Q: The target is a winged helix-turn-helix transcriptional regulator from Streptomyces: MPERCPDPHTPRAPYMRVLDALTADIRAGKFAQGERIPSEAELCERHKVARETARRAVRVLRERGLVVTEWGKGTFVAGPAERGEDEHQDE

The starting binder is a nanobody, numbered sequentially along its chain: EVQLVESGGGLVQPGGSLRLSCAASGRTSDIDDMAWYRQAPGKGRELVAGITFDDLTKYADSVKGRFTISRDNAKNTLYLQMNSLRPEDTAVYYCVALIFGPGSRSPSSYVIIEYWGQGTLVTVSS

Structure prediction before any mutation:
């Protein structure tokens, strides 16, 4: 009848660890607006994750509007225009 | 330590189609961005299409809507589907791979390493 109790230390998917770490760094200002975040290779080495895992984390950051990617230059913390902040400029 | 070999070029009439392929070997797991460049006779090399490690694409204005860049990571192969070809598309097409190198201890110290293929000729002529 009773289900097993929830595990208080349920492991998160590896891409979520990378995603959460980068999100926290961006929000804490470790990477300023327009500053490049670590490369795919550095993310893999730093977090001990596969290339596809790092790619997934960065894709989610972009979908959330926190970063922009420019071919040949890397991925950067999004500025106000990239985050749609023009919609709030009348404030 | 990345080798790139293009194929699929040839002679085609205006309005025709070609599909270029680029087989990558060596340190393929380290590749960040890939692209197709082209060089028409007497001109410099220009970016045709680029694709990032997470599949964002970029196109030159002159090819938007006609060309499609894609890749198959399992096969380490980059493609360029070229439709509605025009005489001004005549050029040698080059596959390019970029690795954002180990000197990236800070944003200003990033090293971008470029690898280029040998090129494949596309001729669009009546």

A: All structures and binding outcomes here are computed predictions, not measurements.

Q: What happens with tyrosine in place of the binder's Phe53 in CDR2, plus threonine in place of Ser108 and serine in place of Ile113 in CDR3?

A: This variant is predicted to bind better and becomes the parent sequence. Phe53 lies against target Glu40, Arg55 and Val58, while the more polar tyrosine keeps only the packing on Arg55. Thr108 newly grazes target Arg36, binder Pro102 gains contact with target Glu42, and position 113 stays unengaged. No single replacement can take the credit.

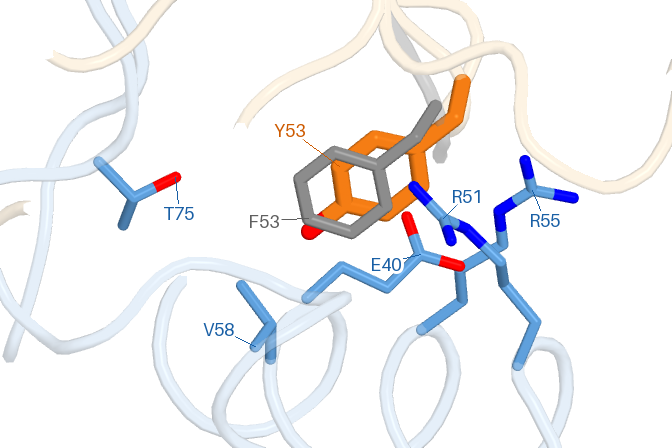
Tyrosine (orange) in place of Phe53 (gray), with target residues including Glu40, Arg55 and Val58 in blue. These views use one predicted model apiece and draw its polar contacts as dashes; a bond that most other predictions lack is treated as absent in the text.

Q: And isoleucine in place of Leu56, in CDR2?

A: Predicted affinity is much higher, and the replacement is kept. Both side chains rest against target Arg62 and Thr69, so branching nearer the backbone may simply fit better. In CDR3, Thr108 and Tyr110 gain packing on target Ile37 and Pro38 respectively, while Pro102 loosens from target Glu42.

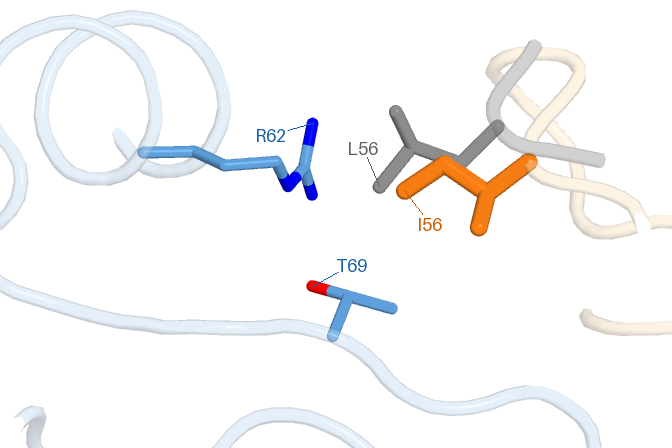
Isoleucine in place of Leu56, with target Arg62 and Thr69.

Q: What about methionine in place of Gly50, asparagine in place of Ile56 and asparagine in place of Pro102?

A: The variant is predicted to bind much worse, with no reliable complex to inspect. In the parent sequence, CDR2's Gly50 skims target Trp71, so methionine may crowd that ring. Asparagine also makes the packing side chain at 56 polar.

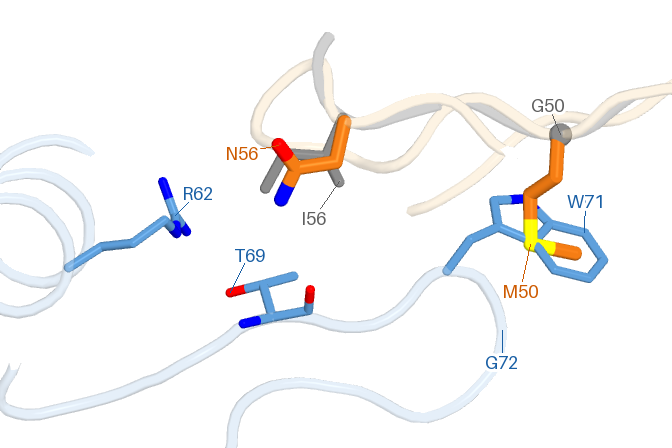
Asparagine in place of Ile56 and methionine in place of Gly50, overlaid on the parent pose with target Arg62, Thr69 and Trp71.

Q: Serine in place of Asp33, threonine in place of Ile51 and lysine in place of Phe100?

A: These are computed to be very unfavorable, and the new contacts are uncertain. Binder Asp33 ordinarily lies against target Trp71 and hydrogen-bonds to the Gly72 backbone, while Phe100 covers target Gly72 and Gly74. A shorter serine and a charged lysine may fit this patch poorly.

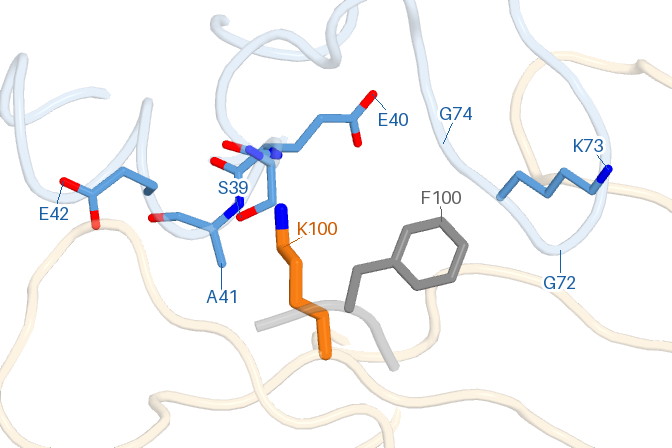
Lysine in place of Phe100, overlaid on the parent pose with target Gly72, Lys73 and Gly74.

Q: How about arginine in place of Ile56, glycine in place of Pro107 and alanine in place of Tyr110?

A: Predicted affinity is far lower, and the binder has no convincing placement. Arginine would bring positive charge beside target Arg62, and glycine may loosen CDR3. Alanine removes the ring that lies along target Arg36, Pro38 and Ser39.

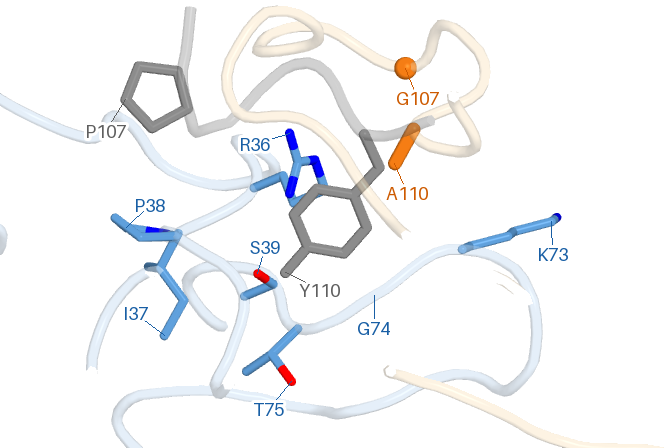
Alanine in place of Tyr110 and glycine in place of Pro107, with target Arg36, Ile37, Pro38 and Ser39.

Q: What comes of tryptophan in place of both Asp30 and Ile56, with tyrosine in place of Ile112?

A: This is predicted to bind much worse. The geometry is unresolved, but tryptophan cannot reproduce the salt bridge from CDR1's Asp30 to target Arg51, and it may be too bulky at 56.

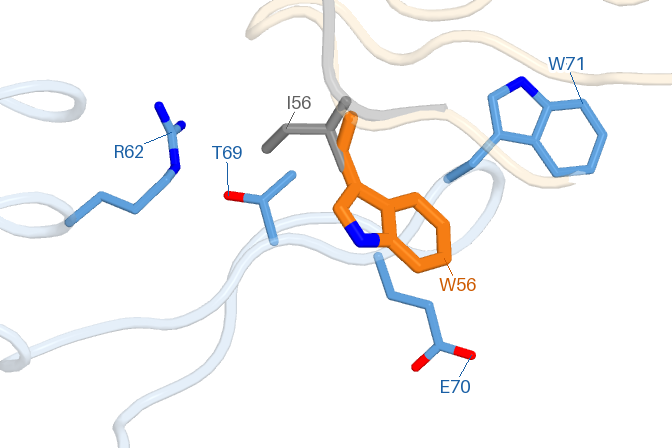
Tryptophan in place of Ile56, overlaid on the parent pose with target Arg62, Thr69 and Trp71.

Q: And arginine in place of Phe100, in CDR3?

A: That alone is computed to be very unfavorable. Packing on target Gly72 and Gly74 gives way to a backbone hydrogen bond with target Arg51. Glycines leave the main chain exposed, and a phenyl ring probably covers it better than a flexible, charged side chain.

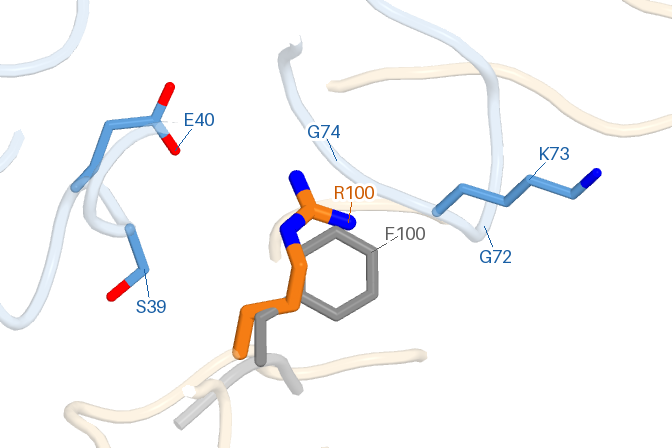
Arginine in place of Phe100, with target Gly72, Lys73 and Gly74.

Q: Threonine in place of Met34, in CDR1?

A: Predicted affinity is lower. The backbone hydrogen bond to target Trp71 survives, and binder Tyr110 gains contact with target Lys73. However, Asp30 loses its bonds to target Arg51, and Thr108 leaves target Phe31. Methionine may help indirectly by supporting the shape of CDR1.

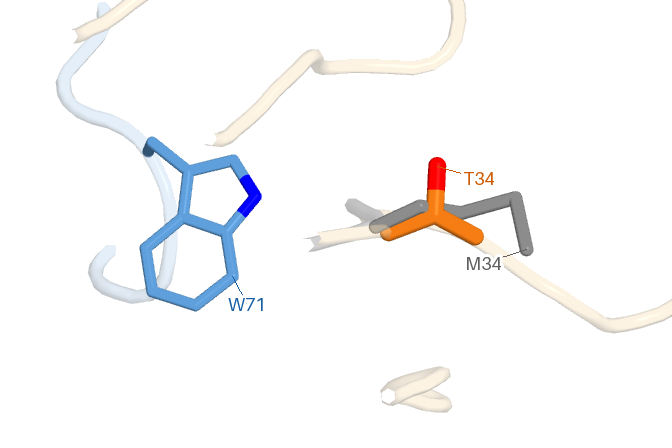
Threonine in place of Met34, with target Trp71.

Q: What about tryptophan in place of Asp30, isoleucine in place of Ala35 and glycine in place of Ile51?

A: The variant is predicted to bind far worse and yields no trustworthy structure. The acid that pairs with target Arg51 is gone, isoleucine may crowd target Trp71 where alanine fits, and glycine could destabilize the base of CDR2.

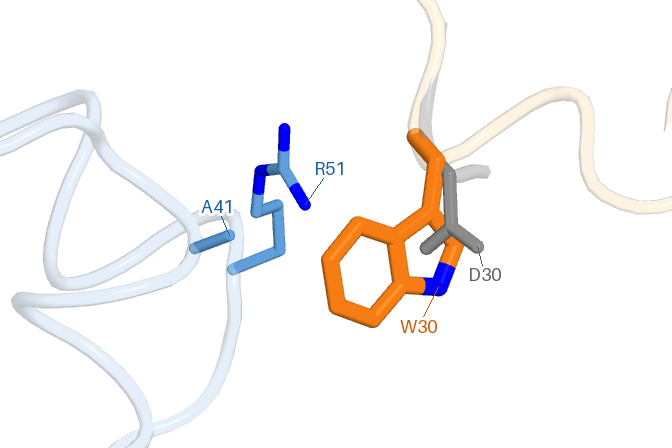
Tryptophan in place of Asp30, overlaid on the parent pose with target Ala41 and Arg51.

Q: Glutamate in place of Asp30, tyrosine in place of Asp32 and asparagine in place of Phe100?

A: Predicted affinity is much lower, with the binding arrangement in doubt. Tyrosine removes a negative charge near target Glu40, but also Asp32's salt bridge to target Arg51. Asparagine offers less surface for covering the target's glycines.

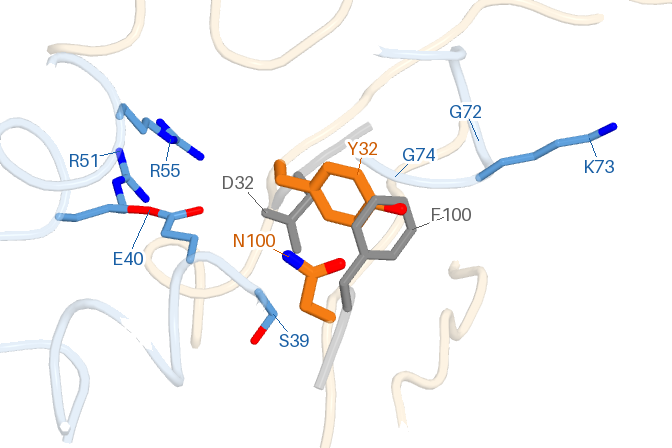
Asparagine in place of Phe100 and tyrosine in place of Asp32, with target Glu40, Arg51, Gly72 and Gly74.

Q: Within CDR2, what about lysine in place of Gly50, phenylalanine in place of Tyr53 and asparagine in place of Asp54?

A: The combination is computed to be very unfavorable, and no dependable complex emerges. Neutral asparagine cannot keep Asp54's salt bridges to target Arg59 and Arg62. Phenylalanine may forfeit Tyr53's hydrogen bond to target Arg55, and lysine may not fit beside target Trp71.

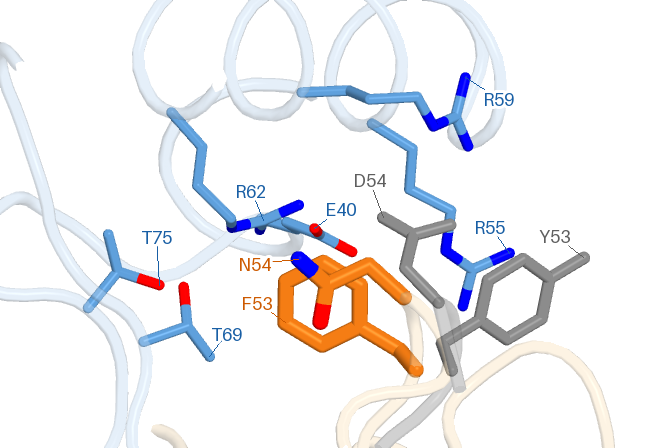
Phenylalanine in place of Tyr53 and asparagine in place of Asp54, overlaid on the parent pose with target Arg55, Arg59 and Arg62.

Q: Asparagine in place of Ser29, tryptophan in place of Leu98 and arginine in place of Tyr110?

A: This variant is predicted to bind much worse, and its contacts cannot be assigned. Binder Leu98 already meets target Trp71, so extra bulk may clash, while arginine at 110 could repel target Arg36.

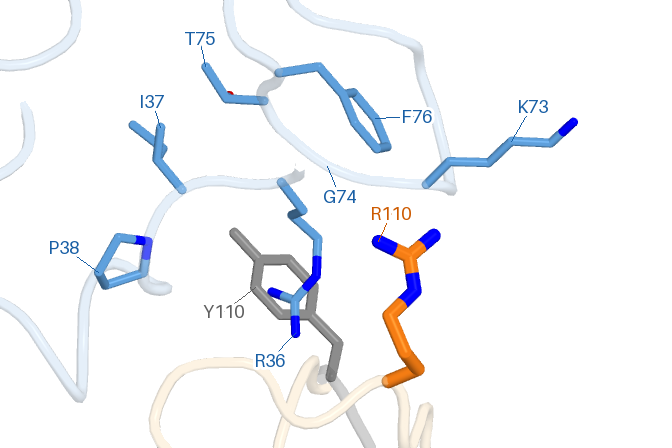
Arginine in place of Tyr110, with target Arg36, Pro38 and Lys73.

Q: What does arginine in place of Tyr53 do?

A: It is computed to be unfavorable. Arginine still lies against target Arg55 but trades a hydrogen bond for neighboring positive charges, which probably repel. Binder Ile31 also loses its backbone hydrogen bond to Arg55.

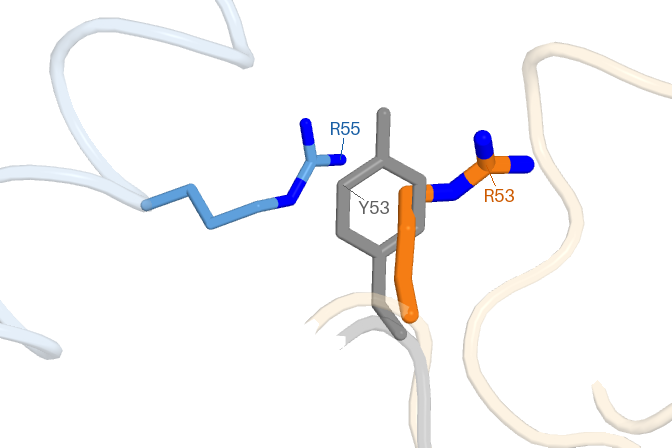
Arginine in place of Tyr53, with target Arg55.

Q: And arginine in place of Ser29, serine in place of Asp32 and valine in place of Thr108?

A: Predicted affinity is far lower. Binder positions 30 and 32 both lose salt bridges to target Arg51, although Ser32 hydrogen-bonds to it, and Arg29 brushes target Arg51 and Arg55. Valine lacks threonine's contacts with target Phe31 and Arg36 through Pro38. A poorer charge match is a plausible cause, though it is not isolated.

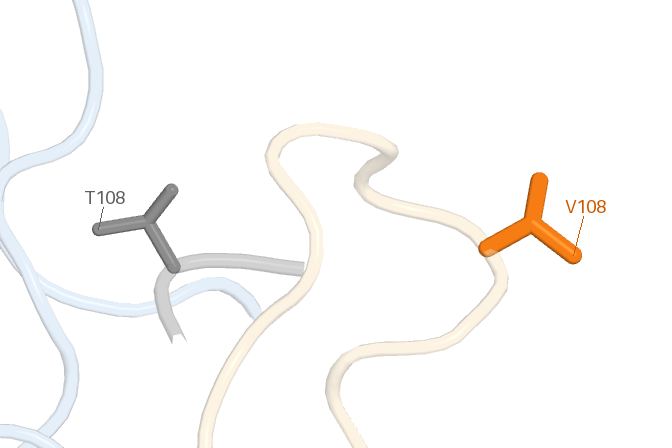
Valine in place of Thr108, with the parent overlaid on the new pose and no target residue near enough to draw.

Q: Leucine in place of Ile51, methionine in place of Ile56 and tryptophan in place of Phe100?

A: Together they are predicted to bind much worse, without a credible docked structure. All remain hydrophobic, which suggests that shape matters, perhaps where Ile56 meets target Arg62 and Thr69 or where Phe100 meets the target's glycines.

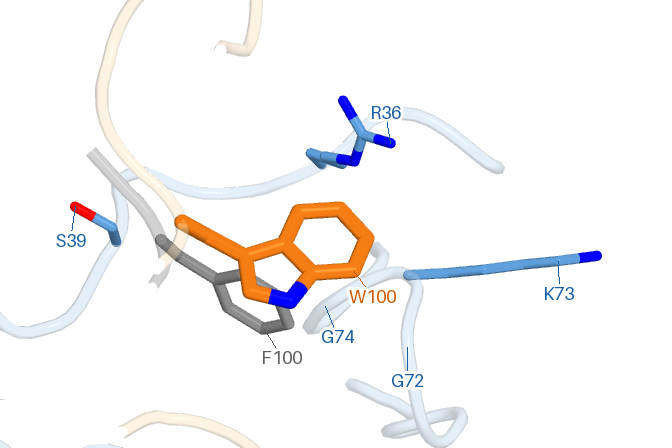
Tryptophan in place of Phe100, overlaid on the parent pose with target Gly72, Lys73 and Gly74.

Q: How about threonine in place of the binder's Ile31, in CDR1?

A: It is computed to be very unfavorable. The backbone hydrogen bond to target Arg55 persists, so local contacts do not explain the result. Over in CDR3, Thr108 loses its packing on target Phe31, Arg36 and Ile37, though that need not be the cause.

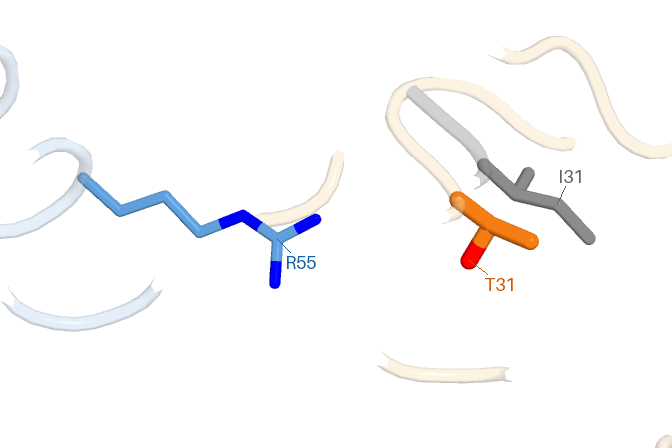
Threonine in place of Ile31, with target Arg55.

Q: Within CDR3, what about glutamate in place of Gly101, aspartate in place of Ser109 and glutamine in place of Tyr110?

A: Predicted affinity is higher, and this becomes the parent sequence. Gln110 stays against target Arg36, giving up tyrosine's contacts with Ile37 through Ser39 for a hydrogen bond to the target's Lys73 backbone. Glu101 grazes target Ser39 and Ala41, Asp109 has no lasting partner, and Thr108 loses packing on target Phe31, Arg36 and Ile37. The new bond or the added negative charge may compensate, but their effects cannot be separated.

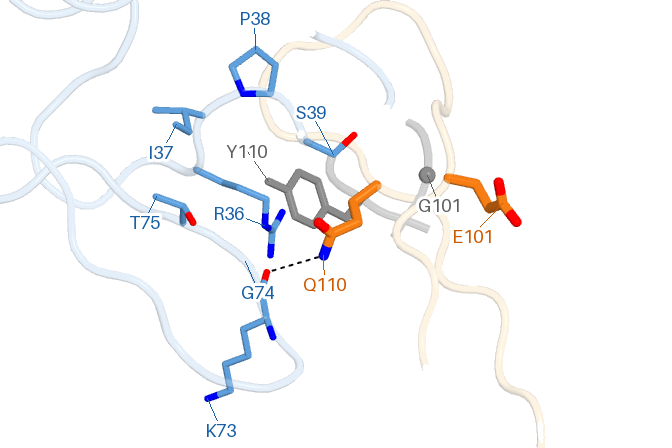
Glutamine in place of Tyr110 and glutamate in place of Gly101, with target Arg36, Ser39 and Lys73.

Q: Valine in place of Thr52, phenylalanine in place of Leu98 and methionine in place of Pro107?

A: The variant is predicted to bind far worse. Positions 52 and 98 still meet target Trp71, but methionine loses proline's contact with target Phe31, and binder Asp54 no longer packs against target Arg59. Proline's rigidity may help hold CDR3 in position.

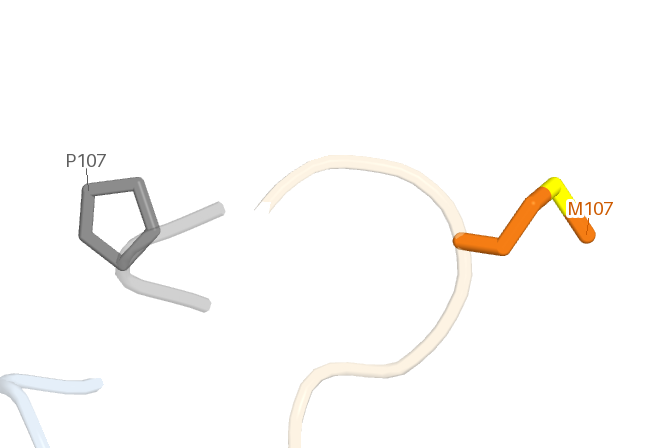
Methionine in place of Pro107, with the parent overlaid on the new pose and no target residue near enough to draw.

Q: Which design comes out best overall?

A: The one carrying Tyr53, Ile56, Glu101, Thr108, Asp109, Gln110 and Ser113. It is predicted to bind far better than the start, with a confidently modeled interface.

Its sequence is: EVQLVESGGGLVQPGGSLRLSCAASGRTSDIDDMAWYRQAPGKGRELVAGITYDDITKYADSVKGRFTISRDNAKNTLYLQMNSLRPEDTAVYYCVALIFEPGSRSPTDQVISEYWGQGTLVTVSS

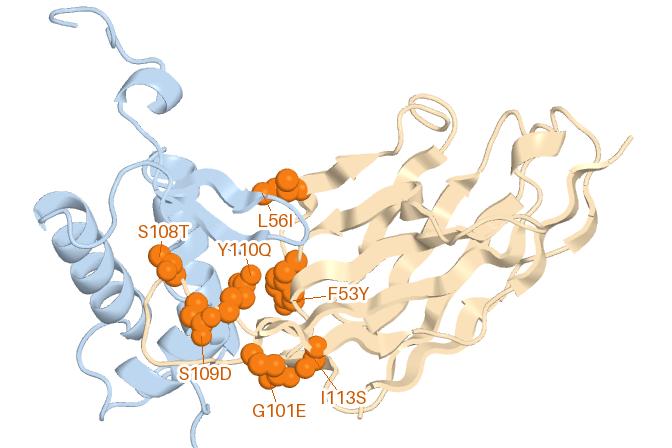
The final complex, with the target pale blue, the binder pale orange and side chains that differ from the start as orange spheres.

Q: What does this target want from a binder?

A: The predictions favor acidic side chains facing the target's helical arginines: binder Asp30 and Asp32 at Arg51, Asp32 also at Arg55, and Asp54 at Arg59 and Arg62. They also favor close packing around target Trp71, supplied by binder Asp33, Ala35, Thr52, Lys58, Leu98 and the framework's Tyr37 and Leu47.

Single replacements give the clearest preferences: isoleucine over leucine at binder position 56, aromatic rings over arginine at 53 and 100, and hydrophobic Ile31 and Met34 over threonine, even though those two contact the target through backbone bonds. Position 110 can take glutamine, at least alongside acidic residues at 101 and 109.

The predictions argue against positive charge near the target's arginines. Less certainly, since the evidence comes from combined replacements, they also disfavor removing the salt-bridging aspartates, replacing Pro107, and adding bulk at position 56 or around target Trp71.